The target is a DNA-binding protein from Eubacteriales.

Target sequence: MQNIDSIPISTDKRCYTVAELQKMLGISRGSVYQLLKTGQFHWFKIGTAIRISKFSFDEWLNGQSC

Starting minibinder sequence: SELEREIEELTERLAVTAIEIMDVAYKKGIPVERIMELIMEMLNEAVTRAKERGMSSPRVKRELIATFKRGLRILERILEEVKQ

Co-folded model of the target and the binder:
């Protein structure tokens, strides 16, 4: 499996990007946007930039296994 | 460009600060969702206005930067308050 070097990796440990969610969940960009619209974890959009709370998302993800 | 890079940097700082506010407030049980929604709406309205006026204009970019800097000061103040 070749590493995806062209996908930006956020240097801020408190946030994920859309690309990071795509990788972690194994889903398309469009599917990530649909997930974000459900409002189940904290995220912000400022202009074109989307940042997802790592704490909130990780908590949500852990809750999915229950 | 230099102005575009500054906008990107301020955008990152705004988002990171907003996320820290939400994380701290959640852990302490402080309700901040409404004020954060209002601030984000203000910032995104400023982006919309800048796009309507022409983001290729250096003057429009400088005005957006000024708005983003003001927004950052507001968020930093809120972060101080929730951390107390």
């Amino acid at each position: 499996m070749q590493n995806i070097d062209s996908i930006p990796i956020s240097t801020d440990k408190r946030c994920y990007t859309v690309a990071e969610l795509q990788k972690m969940l194994g889903i398309s960009r469009g599917s990530v946007y649909q997930l974000l619209k459900t409002g189940q974890f904290h995220w912000f959009k400022i202009g074109t930039a989307i940042r997802i709370s790592k704490f909130s998302f990780d908590e949500w993800l852990n809750g999915q296994s229950c | 460009s230099e102005l575009e890079r500054e906008i990107e940097e301020l955008t990152e700082r705004l988002a990171v600060t907003a996320i820290e506010i939400m994380d701290v407030a959640y852990k302490k049980g402080i309700p901040v969702e409404r004020i954060m929604e209002l601030i984000m709406e203000m910032l995104n309205e400023a982006v919309t206005r800048a796009k309507e006026r022409g983001m290729s204009s250096p003057r429009v970019k400088r005005e957006l930067i000024a708005t983003f800097k003001r927004g950052l000061r507001i968020l930093e103040r809120i972060l101080e308050e929730v951390k107390q």

The structures and outcomes described here are all computational predictions, and none has been checked by experiment.

## Variant 1: I19V

I19V shortens Ile19, on the binder's first helix, which rests against target Cys15, Phe44, Arg51, Ile52 and Ser53. Predicted affinity is essentially unchanged, so the starting design remains the reference, the best design so far and the basis for the next variant. Valine keeps Cys15, Phe44 and Ser53, suggesting that the reach to Arg51 and Ile52 adds little.

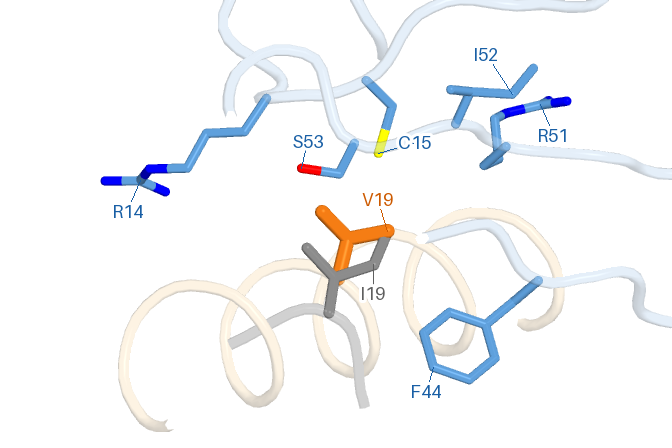
I19V near target Cys15, Phe44 and Ser53, with the old side chain gray, the new one orange and target residues blue. Throughout, dashed lines are the polar contacts of just the one model drawn; the text follows the consensus of the predictions, so the two can differ.

## Variant 2: I19T

I19T puts a polar group where the same isoleucine meets the target patch around Cys15 and Phe44. This is predicted to diminish binding and is not kept. Threonine touches the same residues as valine and has nearly its shape, so the likely cost is a hydroxyl in a place suited to hydrocarbon. Elsewhere, binder Tyr26 loses target Glu59, and binder Phe68 loses target Ile46.

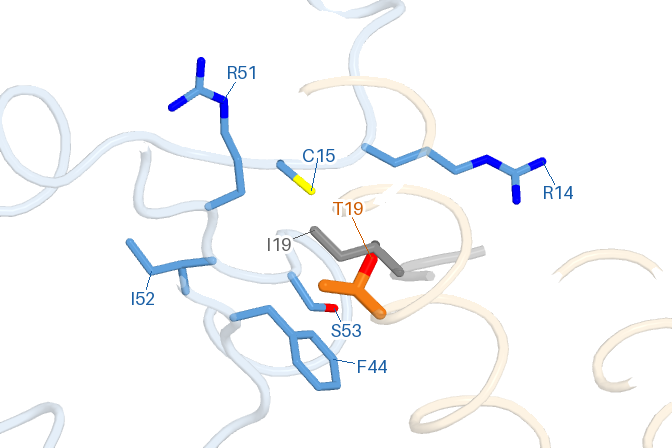
I19T with target Cys15, Phe44 and Ser53.

## Variant 3: E12V

Binder Glu12, in the first helix, forms a salt bridge with target Arg51, and E12V removes its charge. Predicted binding holds steady, and the reference stays. Valine only grazes the target's Thr11 and Arg51. The salt bridge seems to be worth little, as is common when water competes for both charges.

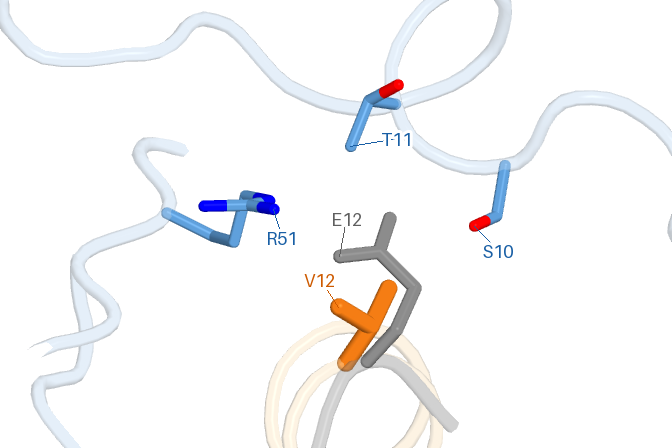
E12V near target Thr11 and Arg51, with the old binder superimposed on the new pose.

## Variant 4: N44M

N44M replaces Asn44 in the binder's second helix, which hydrogen-bonds to the backbone of target Lys45 and Gly47. Predicted affinity decreases sharply, and asparagine stays. The complex cannot be modelled reliably, so there are no new contacts to interpret. Methionine lacks the amide needed for those hydrogen bonds, which may help fix the binder in place.

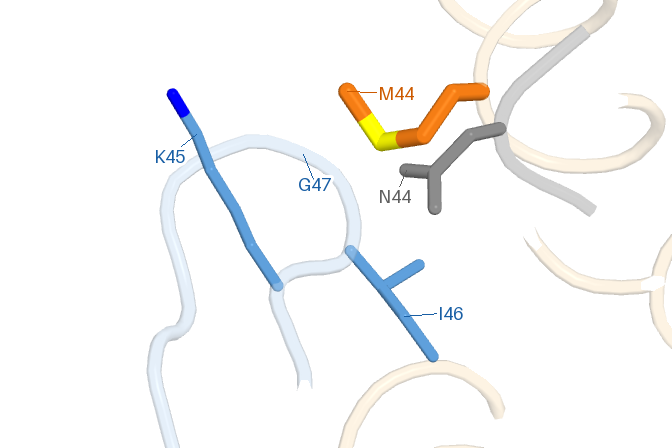
N44M with target Lys45, Ile46 and Gly47.

## Variant 5: Y26I

Tyr26, on the binder's first helix, lies against target Phe55 and Glu59 and hydrogen-bonds to the latter; Y26I swaps its ring for a branched aliphatic group. The replacement is predicted to boost binding, and this variant becomes the reference. Isoleucine gives up both partners and contacts target His42 instead. It may fit better in this setting, though the contacts alone do not explain the gain.

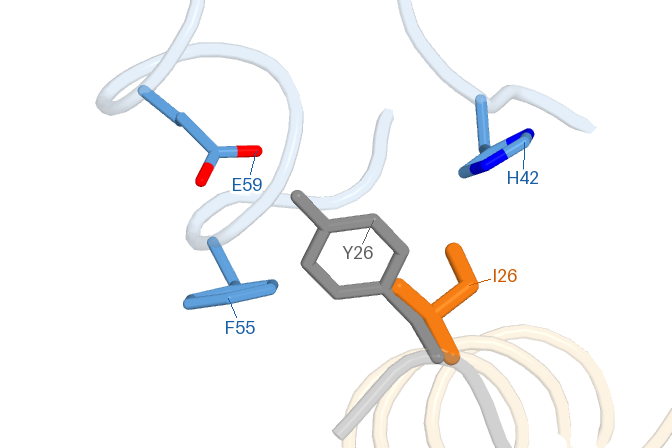
Y26I with target His42, Phe55 and Glu59.

## Variant 6: A15M

A15M lengthens Ala15, a first-helix binder residue that touches only target Arg51. Predicted affinity increases, and Met15 joins Ile26 in the reference. Methionine retains Arg51 and also reaches target Ile46, Ala49 and Ile50. Its flexible, nonpolar chain probably fills space over the target's strands that alanine leaves empty.

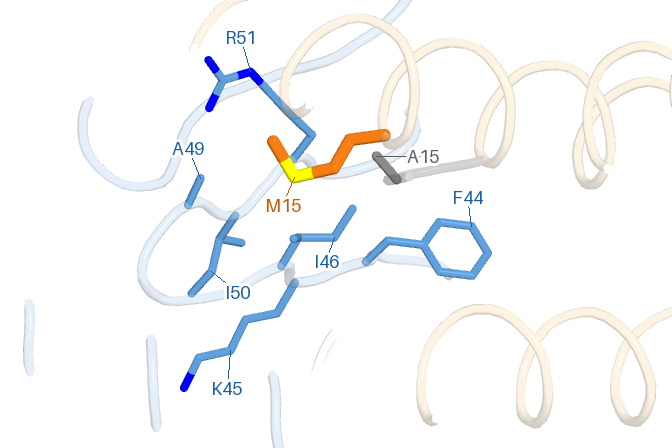
A15M with target Ile46, Ala49, Ile50 and Arg51.

## Variant 7: K27M

K27M removes the charge from binder Lys27, which leans on target Phe55 from the first helix. There is no appreciable change in predicted affinity, so lysine stays. Methionine meets the same ring, presumably offering much the same surface as the hydrocarbon part of lysine.

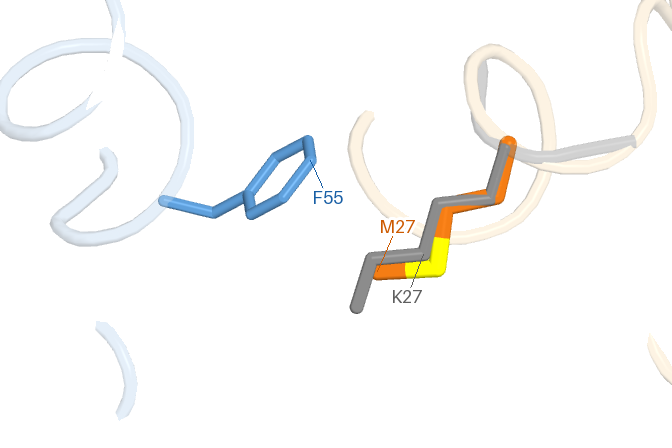
K27M beside target Phe55, with the old binder superimposed on the new pose.

## Variant 8: N44G

N44G deletes the side chain through which binder Asn44 bonds to the backbone of target Lys45 and Gly47. The replacement is predicted to diminish binding and is set aside. Glycine makes no lasting contact with the target. Since it adds no bulk, missing hydrogen bonds explain this and the methionine result better than crowding does.

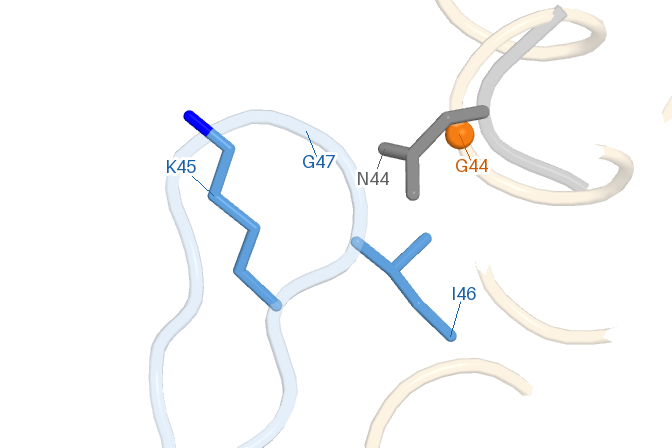
N44G with target Lys45, Ile46 and Gly47.

## Variant 9: M40Q

Met40, in the binder's second helix, sits against target Phe44 and Ile46, and M40Q substitutes a polar side chain of similar length. Predicted affinity increases, making this the new reference.

Glutamine still touches Phe44 and adds a hydrogen bond to the backbone of target Lys45. The packing nearby also shifts: binder Leu43 gains target Phe44 and Ile46, binder Met36 leaves Phe44, and binder Ile19 trades target Phe44 and Ile52 for Trp43. Plausibly the amide satisfies an available backbone group on the strand while Leu43 takes over the hydrophobic role.

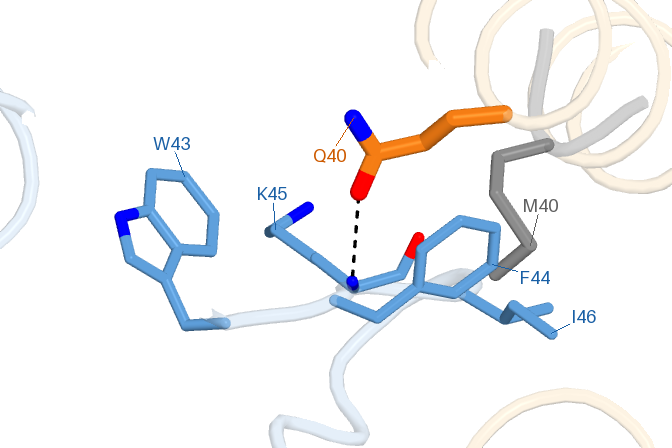
M40Q with target Phe44, Lys45 and Ile46.

## Variant 10: T11K

T11K places a long, charged side chain at the binder's Thr11, a first-helix contact of target Ile46. Predicted binding is about the same, and the reference keeps threonine. Lysine also rests on Ile46, probably through its methylene groups, so this contact appears undemanding.

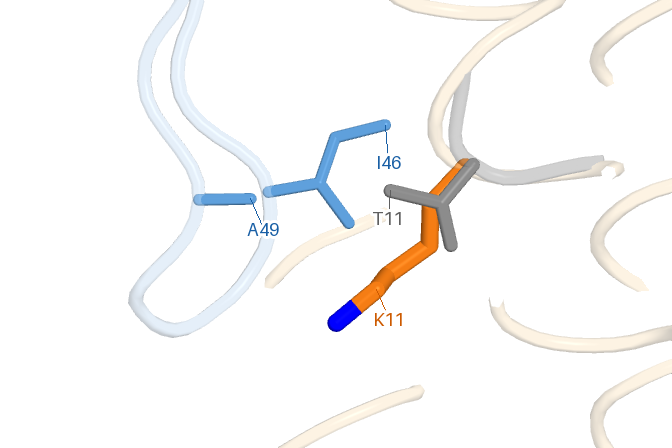
T11K with target Ile46 and Ala49.

## Variant 11: V47A

V47A trims Val47 on the binder's second helix, which in the reference only brushes target Ile46 and Gly47. A large decrease in predicted affinity follows, and valine is retained.

Alanine does sit against Ile46. Binder Met15 gains target Lys45, and binder Ile19 exchanges target Trp43 for Phe44 and Arg51. However, binder Asn44 loses its hydrogen bonds to the Lys45 and Gly47 backbone. Valine, one helical turn from that asparagine, may act as a spacer that preserves their geometry, a role its own light contacts would not reveal.

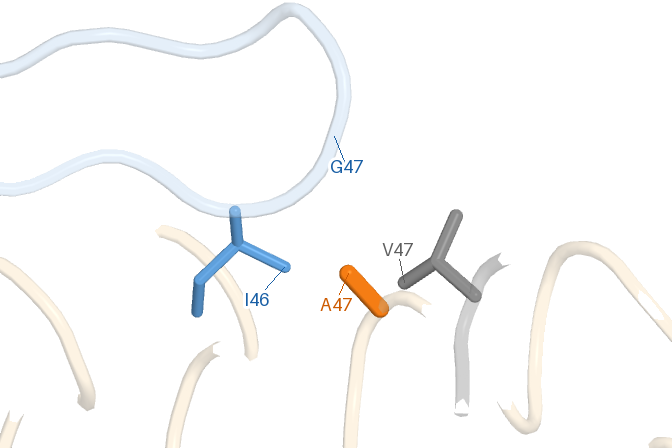
V47A with target Ile46 and Gly47.

## Variant 12: N44H

N44H puts an imidazole in place of the binder amide that engages the backbone of target Lys45 and Gly47. Predicted affinity decreases, leaving the reference as it is. Histidine can form hydrogen bonds, yet finds no stable partner on the target. Together with methionine and glycine, this suggests that the site depends on asparagine's particular reach and bonding geometry.

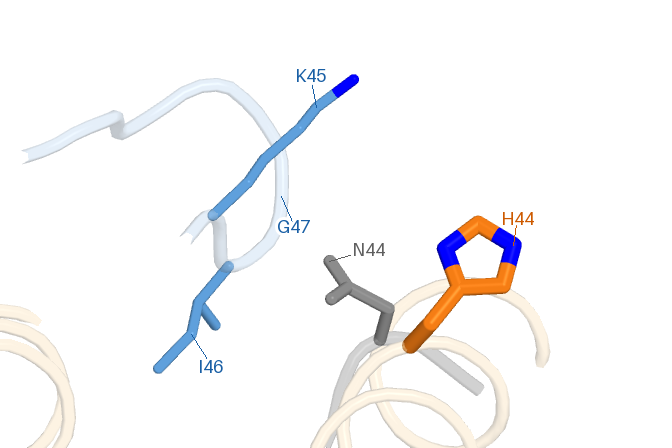
N44H with target Lys45, Ile46 and Gly47.

## Variant 13: I26Y

I26Y returns tyrosine to binder position 26, where isoleucine touches target His42. This is predicted to boost binding, and the variant becomes the reference. Tyrosine recovers target Phe55 and Glu59, including the hydrogen bond, and now reaches His42 as well. Binder Ile19 regains target Arg51 and Ile52 while leaving Trp43.

The opposite replacement is favored in the starting design, but Met15 and Gln40 are now present. They may seat the binder so that the ring can meet His42 without sacrificing its other partners, although neither can be credited individually.

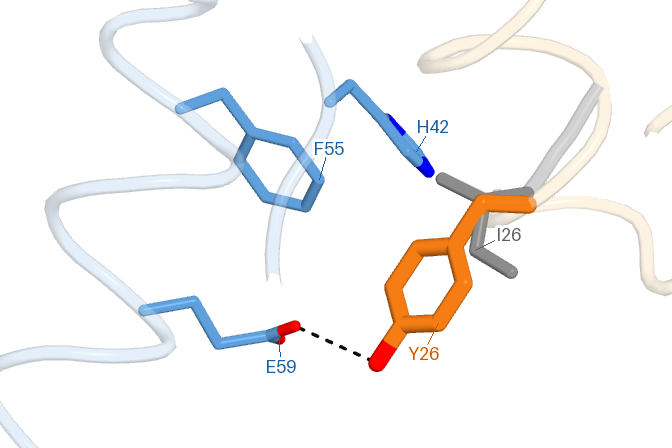
I26Y with target His42, Phe55 and Glu59.

## Variant 14: D23E

Asp23, in the binder's first helix, hydrogen-bonds to target His42 and Ser53 and touches Phe55; D23E extends it by one methylene. Predicted affinity decreases, so aspartate stays. Glutamate keeps Phe55 and forms a salt bridge with target Arg14, but the hydrogen bonds disappear. Binder Ile19 also swaps target Ile52 for Trp43. The longer chain probably carries the carboxylate past its original partners, and the new ion pair does not seem to compensate.

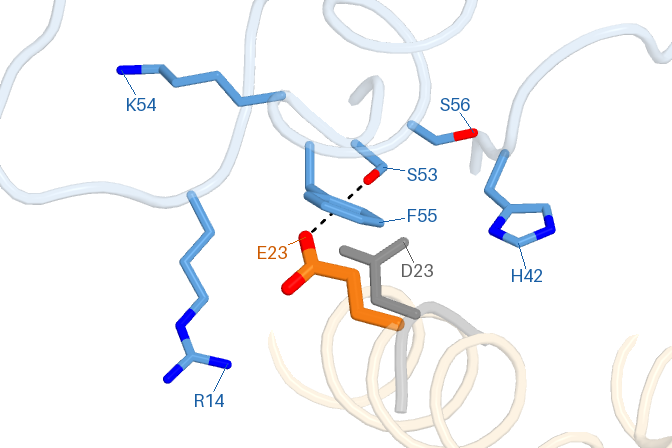
D23E with target Arg14, His42, Ser53 and Phe55.

## Variant 15: E20I

E20I puts a hydrophobic residue at binder Glu20, which makes only glancing contact with target Arg14 from the first helix. The predicted effect on binding is negligible, and the replacement is not carried forward. Isoleucine settles against Arg14, but covering a flexible, charged side chain probably offers little.

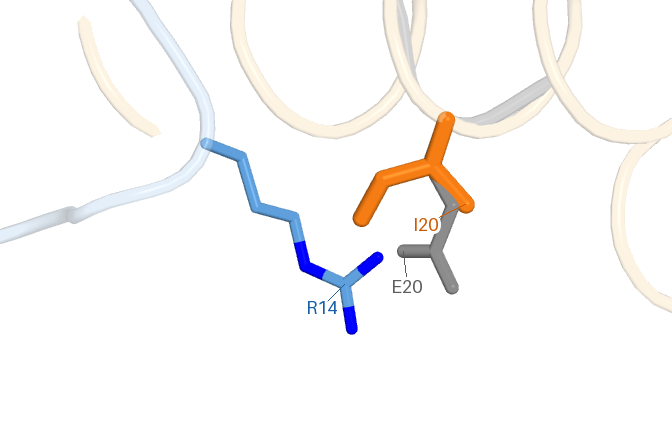
E20I beside target Arg14.

## Variant 16: Y26F

Y26F removes the hydroxyl from binder Tyr26, which touches target His42, Phe55 and Glu59 and hydrogen-bonds to that glutamate. Predicted affinity stays level, and the reference keeps tyrosine. Phenylalanine loses Glu59 but holds His42 and Phe55, suggesting that the ring's packing matters more here than the hydrogen bond.

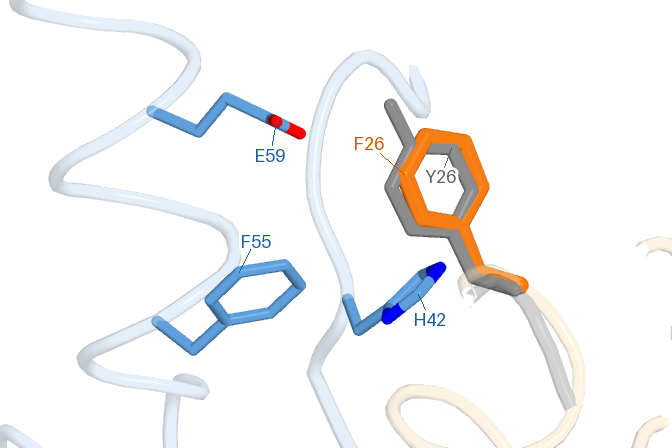
Y26F with target His42, Phe55 and Glu59.

## What the target wants

The best design overall is variant 13. It differs from the start only by A15M and M40Q, and its predicted affinity is much higher.

Final sequence: SELEREIEELTERLMVTAIEIMDVAYKKGIPVERIMELIQEMLNEAVTRAKERGMSSPRVKRELIATFKRGLRILERILEEVKQ

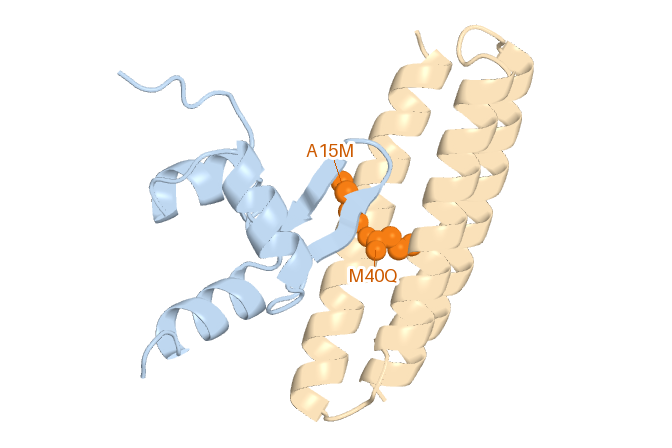
The final complex, with the target pale blue, the binder pale orange and the side chains that differ from the start as orange spheres.

In this confidently modelled complex, the predictions favor nonpolar cover over the target's strands, especially Phe44 and Ile46. Binder Leu14, Ala18, Met22, Leu43 and Phe68 contribute, and a long methionine is preferred to alanine at position 15. Nearby, binder position 19 suits a nonpolar branched residue, either isoleucine or valine. At position 26, tyrosine or phenylalanine serves against target His42 and Phe55, although tyrosine's advantage over isoleucine appears only with Met15 and Gln40 present.

The predictions also favor precisely placed polar groups on the binder: Gln40 and Asn44 for the target backbone at Lys45 and Gly47, and the short Asp23 for target His42 and Ser53. Binder Val47 appears to support the Asn44 bonds. The replacements tried at binder positions 11, 12, 20 and 27 all alter charge with little predicted effect. What the predictions argue against is replacing Asn44, shrinking Val47, lengthening Asp23 or putting a hydroxyl at position 19.